# Side-chain requirements of a minibinder against RuvX

The target is the Holliday junction resolvase RuvX from Acidiferrobacter: MNTQTYLGFDYGTKSIGVAVGRLASARAEGAGCVAGLKSGPDWDAISRLVQLWQPQGLVVGLPRNMDGTDNAMTALSLRFGRRLDGRYHLPVYWVDERLTTVAVREHVRDTGARKTRRKAMLDTLAAVAILQAFFDEPQQRTRWQEQGKAG

The starting design is a minibinder of 93 residues: MELTPEEERLIERGVEIARRKFDELAAAGELGAERVARTAMKEAVIRMAVAFVDANDELEDAVLMRRFVAAFYVLRDRLYRLLRRLKREYRRR

Backbone model:
Amino acid sequence: MNTQTYLGFDYGTKSIGVAVGRLASARAEGAGCVAGLKSGPDWDAISRLVQLWQPQGLVVGLPRNMDGTDNAMTALSLRFGRRLDGRYHLPVYWVDERLTTVAVREHVRDTGARKTRRKAMLDTLAAVAILQAFFDEPQQRTRWQEQGKAG
Amino acid sequence: MELTPEEERLIERGVEIARRKFDELAAAGELGAERVARTAMKEAVIRMAVAFVDANDELEDAVLMRRFVAAFYVLRDRLYRLLRRLKREYRRR
Repeated sequence: MNTQTYLGFDYGTKSIGVAVGRLASARAEGAGCVAGLKSGPDWDAISRLVQLWQPQGLVVGLPRNMDGTDNAMTALSLRFGRRLDGRYHLPVYWVDERLTTVAVREHVRDTGARKTRRKAMLDTLAAVAILQAFFDEPQQRTRWQEQGKAG
Repeated sequence: MELTPEEERLIERGVEIARRKFDELAAAGELGAERVARTAMKEAVIRMAVAFVDANDELEDAVLMRRFVAAFYVLRDRLYRLLRRLKREYRRR
């Protein structure tokens, strides 16, 4: 029961941050990034992570505007989670991003090779924050699961 | 895992960034307390993260991420305490 492992995802069209954590410890850690290919997510890479970690559930950030309205990334993140559900048949939770992903994403004005490393680390941190919110608010899990299905 | 003095300095810079950003937005008077605090926290987290990665560019990615996550949790807790106080003061105005 308390050995359950979860993967968290911060979806982006060019890069997907990944986090991992066990429910028993309730601490999220970074698990790297997956490339966003021209054809969409690198599903081979995602499948390797699912095989490696054997998660019991998948957690996806659901970004929204500051005023709570949807934006283009909201729709893409909902779709990404539905594709996870369709491929792996594991419970999927769309965690509302109030403080963490918005705080991390808006900021990249840097250029060059340093920008690439910063972006990867920031995407991974966003995934950590998303998965940590999932662990910190167990009372929201039903709502987060149903949120992505209502479409 | 214990933070190094350099990591502690980066966290303190993040706290100061949040305070300055909060004061700037509060002086403008266009946003409610929650929005001001969220914006200040966002800027502090982002700028600390960039500085942290730059200061530790020589570390392996796995090591860097572990230390970054530890520092992030410390910064987040301090920002929650600071911003709660600043929001209360702002609402009284």

Every statement about binding comes from a computed assessment of a modelled structure, and neither is measured.

The site centres on a helical stretch of RuvX. Arg114, Arg117 and Arg118 form a basic patch at one end, followed by a largely nonpolar face of Met121, Thr124, Leu125 and Val128, and then the polar Gln132. Target loops add Arg27, Met66, Leu99 and Ala103. The binder lays helix 3 along the nonpolar face, while the end of helix 2 and the connecting loop meet the arginines. Each design below makes one swap in the current lead, the best design so far, and is compared with it.

## The polar ends of the site

The first design, Y73N, alters a tyrosine on binder helix 3 that rests against the target's Arg27 and Gln132 and hydrogen bonds to the latter. With Y73N in place, predicted binding falls, and the starting design remains the lead. The variant cannot be placed reliably on the target, so its contacts are unknown. Asparagine can form hydrogen bonds, but it presumably lacks the reach and broad surface of the ring.

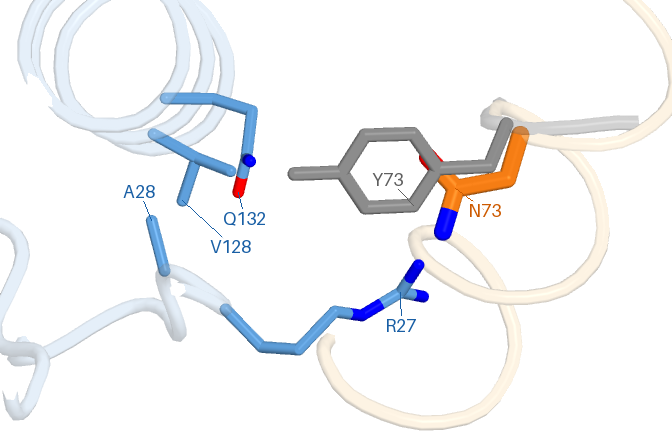
Y73N, with the variant laid onto the earlier pose, shows the old side chain in gray, the new in orange, and target residues Arg27, Ala28, Val128 and Gln132 in blue. Only one of the repeated predictions is pictured each time, with dashes for its possible hydrogen bonds; the discussion ignores those that don't recur across predictions.

D57E lengthens an acidic residue in the binder's loop, where Asp57 makes a salt bridge and a backbone hydrogen bond with the target's Arg117. Per the model, D57E probably enhances recognition of the target, and this design becomes the current lead. Glu57 keeps the hydrogen bond but not that salt bridge, and the binder shifts. Its Arg35, Arg38 and Lys42 now meet the target's Arg98, Glu137 and Glu97, respectively, while its Asp54 parts from target Arg114. The gain may owe more to this repositioning than to any local contact.

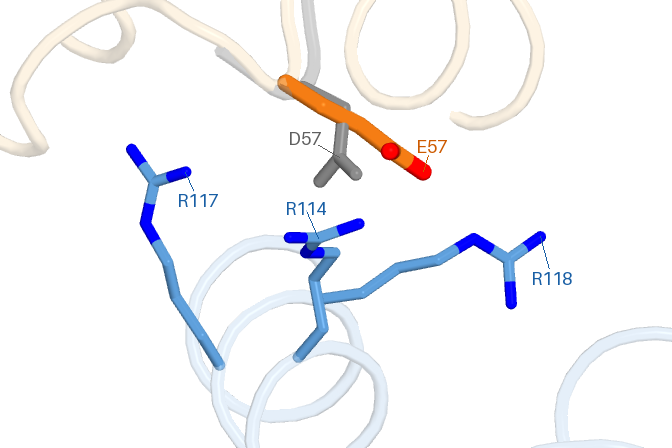
D57E is shown beside target Arg114, Arg117 and Arg118, with the old binder laid onto the new pose.

## Along helix 3

L64R puts a charge where the binder's Leu64 lies against the target's Met121. Swapping in L64R is expected to leave an equally good binder, and the lead is unchanged. Arg64 still touches Met121, probably through its aliphatic stem, but sits near the like charge of target Arg117. The pose shifts, and new nonpolar contacts from the binder's Phe68 and Val69 may offset the repulsion.

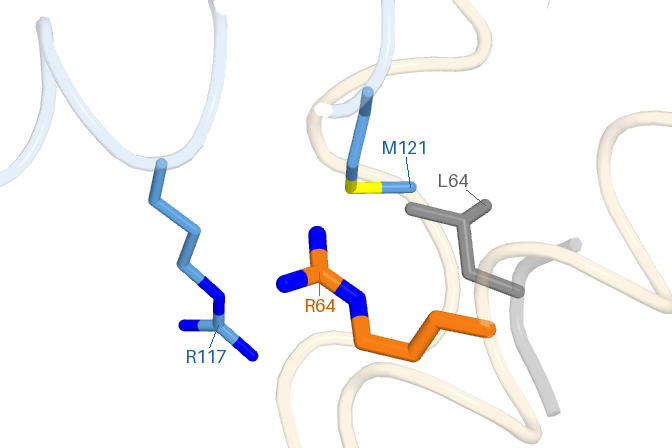
L64R is shown with target Arg117 and Met121.

F72W enlarges the binder's Phe72, which in the current lead leans on the target's Gln132. The predicted consequence of F72W is strengthened binding, and the swap is carried forward. The pose adjusts again, with Trp72 spanning target Leu125, Val128 and Ala129. The larger ring plausibly covers this nonpolar surface more fully, although helix 2 also exchanges several contacts.

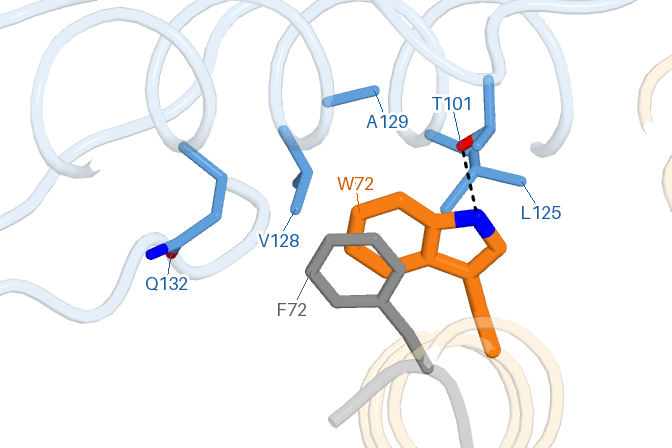
F72W is shown with target Leu125, Val128, Ala129 and Gln132.

Y80N removes a ring farther along helix 3. The binder's Tyr80 touches target Leu99 in the starting design but has no stable partner in the current lead. With Y80N in place, computed binding stays level, and the swap is not kept. Asn80 likewise finds no lasting contact, which suggests that the position now lies outside the working interface.

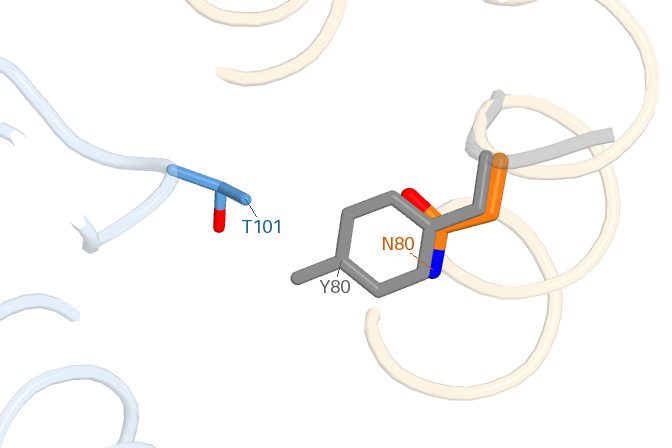
Y80N is shown with target Thr101.

F68L trades an aromatic ring for a smaller, branched side chain where the binder's Phe68 contacts target Met121 and Leu125. Per the model, F68L probably enhances recognition by a large margin, and it joins D57E and F72W in the lead. Leu68 retains only Leu125, and contacts from binder Lys42 to target Met66 and from binder Leu64 to target Arg117 disappear. These losses do not explain the gain; one possibility is that leucine fits between the helices with less strain.

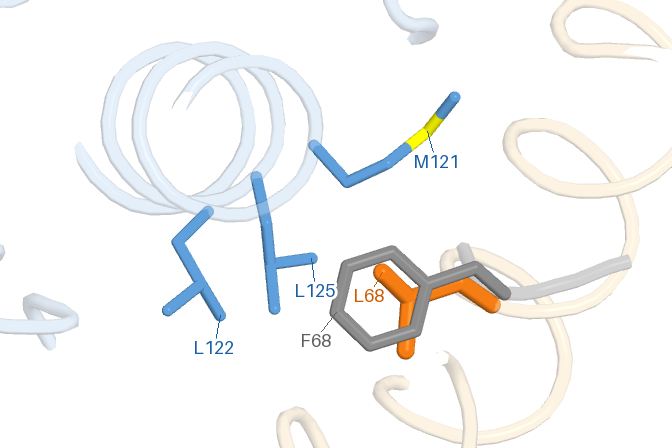
F68L is shown with target Met121, Leu122 and Leu125.

V69Y places a large ring at the neighbouring binder position, where Val69 sits against target Val128. Swapping in V69Y is predicted to leave a far weaker binder, so valine stays. Tyr69 still meets Val128 and extends to the target's Glu29 and Gly30, hydrogen bonding to the Gly30 backbone, while binder Arg76 comes close to target Arg27. Crowding against the loop and repulsion between the arginines may outweigh the added contacts.

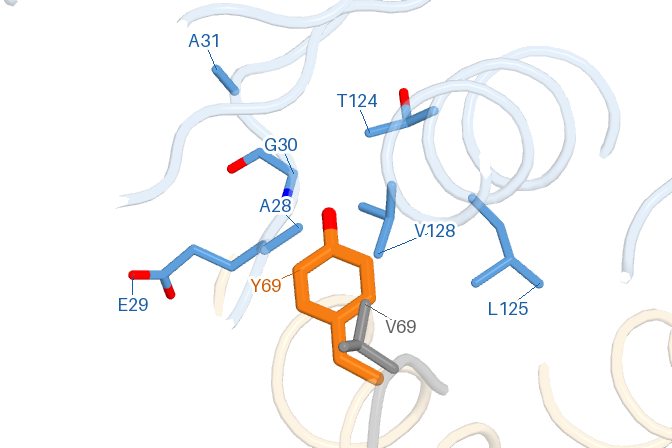
V69Y is shown with target Glu29, Gly30 and Val128.

W72Y changes the ring of the binder's Trp72, which now covers target Leu125, Val128, Ala129 and Gln132. The modelled consequence is preserved binding, and the lead keeps tryptophan. Tyr72 gives up Gln132 but holds the nonpolar residues, and helix 2 gains contacts with target Met66, Glu97 and Leu99. An aromatic side chain that reaches farther than phenylalanine seems sufficient here.

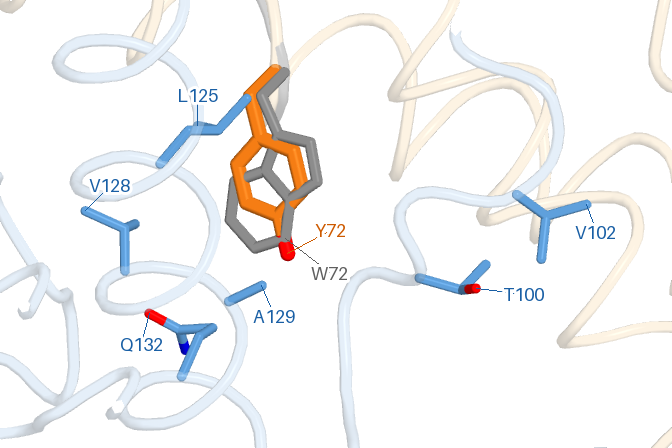
W72Y is shown with target Leu125, Val128, Ala129 and Gln132.

## Helix 2 and the surface facing it

D54S removes a charge from binder helix 2, where Asp54 forms a salt bridge with target Arg118. With D54S in place, predicted binding holds steady, and the lead stays as it is. Ser54 only grazes Arg118. The salt bridge appears to contribute little, as is common for ion pairs that compete with water.

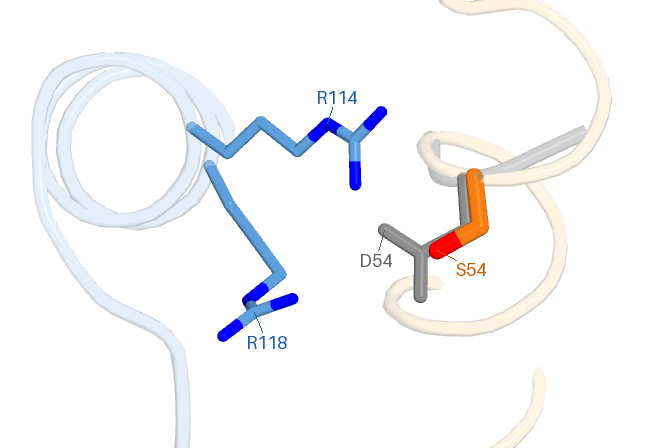
D54S is shown with target Arg114 and Arg118.

A49Y adds bulk at the binder's Ala49, which lies just within reach of target Leu122 and Leu125. Per the model, A49Y probably impairs recognition, and alanine is retained. Tyr49 presses on target Met121 and Leu122 and hydrogen bonds to the backbone of Arg118. However, the binder's Val50 and Val53 both lose Arg118, and Val53 also loses Met121, so the ring may be propping the helix away from the target.

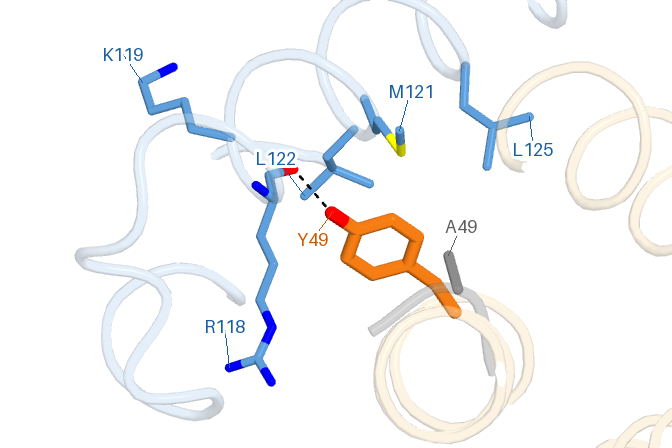
A49Y is shown with target Arg118, Met121, Leu122 and Leu125.

V45R introduces a long, charged side chain at the binder's Val45, which only brushes target Val102. Swapping in V45R is expected to give a binder of about the same strength, and it is not adopted. Arg45 reaches target Leu125, Ala126 and Ala129, and binder Arg38 and Lys42 form salt bridges with target Glu137 and Glu97. These gains may be cancelled by placing a charge on nonpolar surface and by the approach of binder Arg35 to target Arg98.

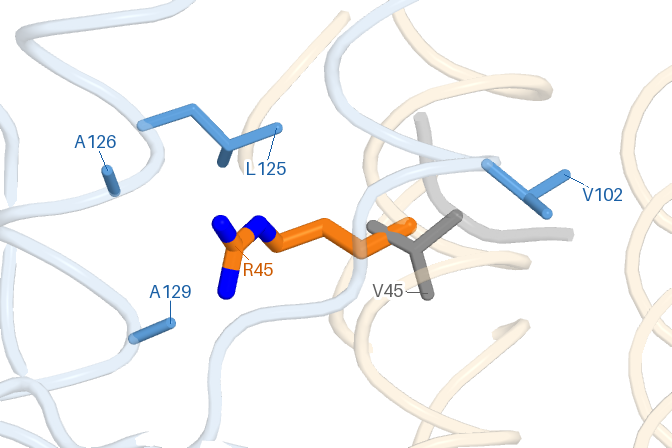
V45R is shown with target Val102, Leu125, Ala126 and Ala129.

V45L makes a milder change to the same valine, with its marginal contact to target Val102. The computed consequence is unchanged binding, so Val45 remains. Leu45 settles against target Thr101; binder Asp54 regains its salt bridge with target Arg114, while binder Trp72 loses target Val128. Since valine, leucine and arginine fare alike, the position appears tolerant.

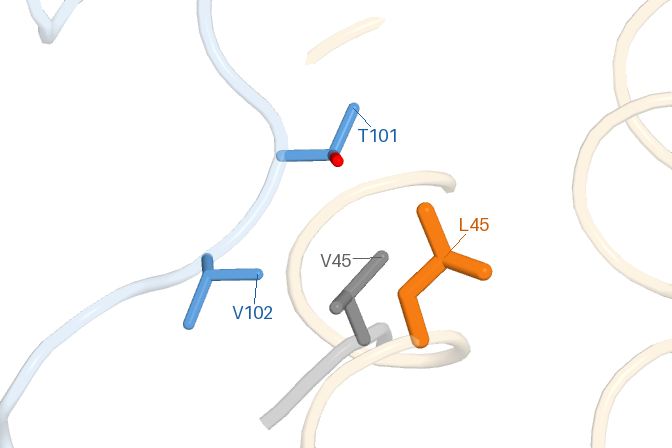
V45L is shown with target Thr101 and Val102.

T39M lengthens the binder's Thr39, which has no consistent contact with RuvX. With T39M in place, modelled binding stays level, and the swap is set aside. Met39 just reaches target Met66, probably too lightly to bury useful surface.

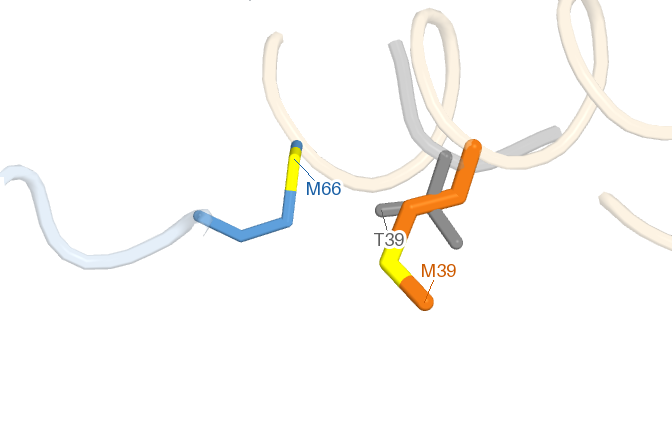
T39M is shown with target Met66.

## Around target Met121 and Arg118

M65Y replaces a flexible side chain on binder helix 3, where Met65 nestles among target Met121, Thr124 and Leu125. Per the model, M65Y probably impairs recognition severely, and methionine stays. Tyr65 keeps Met121 and Thr124 but loses Leu125, while binder Leu68 picks up Met121. A rigid ring with a polar tip likely cannot follow this surface as methionine does.

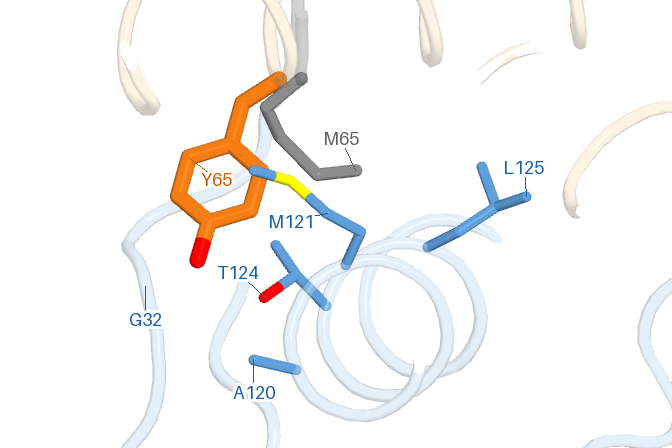
M65Y is shown with target Met121, Thr124 and Leu125.

V50N puts a polar group on helix 2, where the binder's Val50 lies against target Arg118. Swapping in V50N is predicted to leave an equally good binder, and the lead keeps valine. Asn50 hydrogen bonds with Arg118, including a backbone interaction, while binder Val53 loses contact with that arginine. Polar bonding seems to replace packing in a roughly even trade.

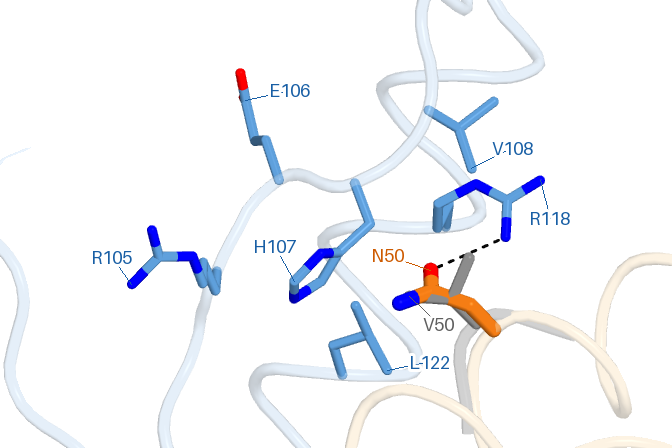
V50N is shown with target residues including Arg118 and Leu122.

## Around target Val128 and Gln132

W72Q removes the aromatic ring that binder Trp72 spreads over target Leu125, Val128, Ala129 and Gln132. The predicted consequence is weakened binding, and tryptophan is retained. Gln72 touches only Leu125. Together with the phenylalanine and tyrosine designs, this suggests that position 72 is valuable for how much of the nonpolar patch it covers.

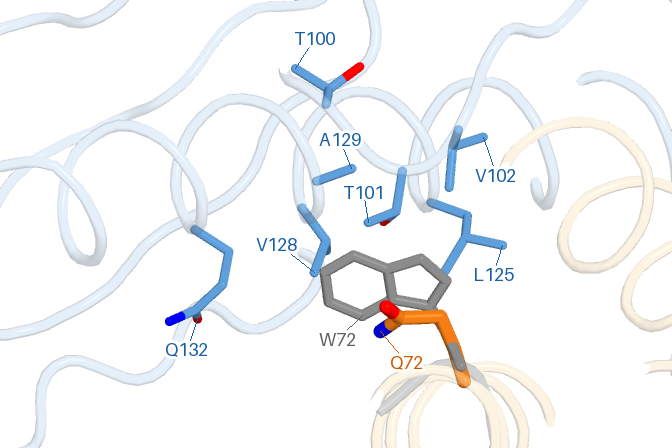
W72Q is shown with target Leu125, Val128, Ala129 and Gln132.

R76T shortens and neutralises the binder's Arg76, which forms a salt bridge with target Asp136. With R76T in place, computed binding is about the same, and the lead is unchanged. Thr76 loses the ion pair and makes only glancing contact with target Thr101. Like that of binder Asp54, this peripheral salt bridge appears dispensable.

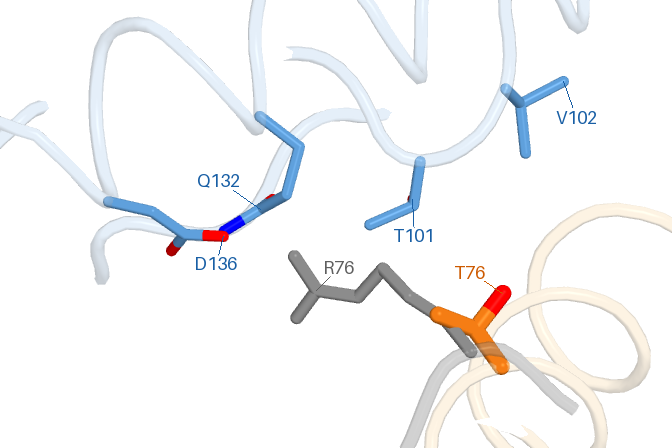
R76T is shown with target Thr101, Val102, Gln132 and Asp136.

V69M substitutes a longer nonpolar side chain for the binder's Val69, whose partner is target Val128. Per the model, V69M probably impairs recognition, and the swap is not kept. Met69 touches the same residue, so the contacts alone do not explain the loss. Because tyrosine also does poorly, the space probably suits a compact side chain.

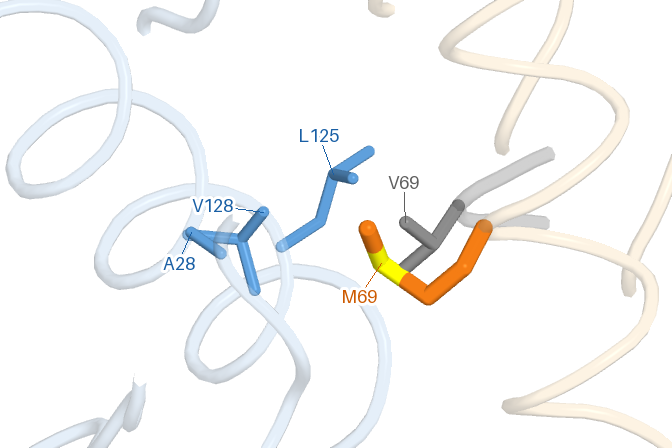
V69M is shown with target Ala28, Leu125 and Val128.

## The interface as a whole

The best design carries D57E, F68L and F72W, and is predicted to bind far better than the starting design.

Its sequence is: MELTPEEERLIERGVEIARRKFDELAAAGELGAERVARTAMKEAVIRMAVAFVDANEELEDAVLMRRLVAAWYVLRDRLYRLLRRLKREYRRR

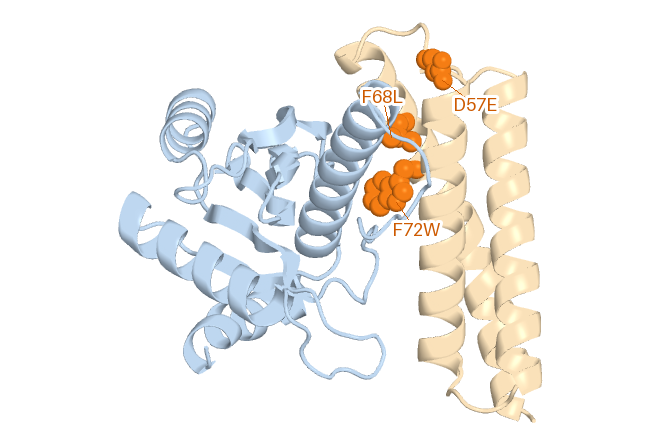
The whole final complex shows the target in pale blue and the binder in pale orange, with the side chains changed by D57E, F68L and F72W as orange spheres.

In this confidently modelled complex, binder helix 3 covers the target from Met121 to Gln132, and the predictions favor matching side-chain size to each position along it. They prefer flexible methionine at 65, leucine over phenylalanine at 68, compact valine at 69, and tryptophan or tyrosine at 72. They also favor keeping Tyr73, which meets the target's Arg27 and hydrogen bonds to Gln132 and the Ala28 backbone.

At the basic patch, the predictions favor glutamate over aspartate at binder position 57. In the final model Glu57 pairs with target Arg114, while the binder's loop and Asp61 engage target Arg117. Binder positions 39, 45, 50, 54, 64, 76 and 80 tolerate the individual swaps tried, without predicted gain. The changes to avoid are tyrosine at 49, 65 or 69, methionine at 69, and polar amides in place of the rings at 72 and 73. On this surface, a side chain that fits the available space is expected to serve better than one that simply touches more of the target.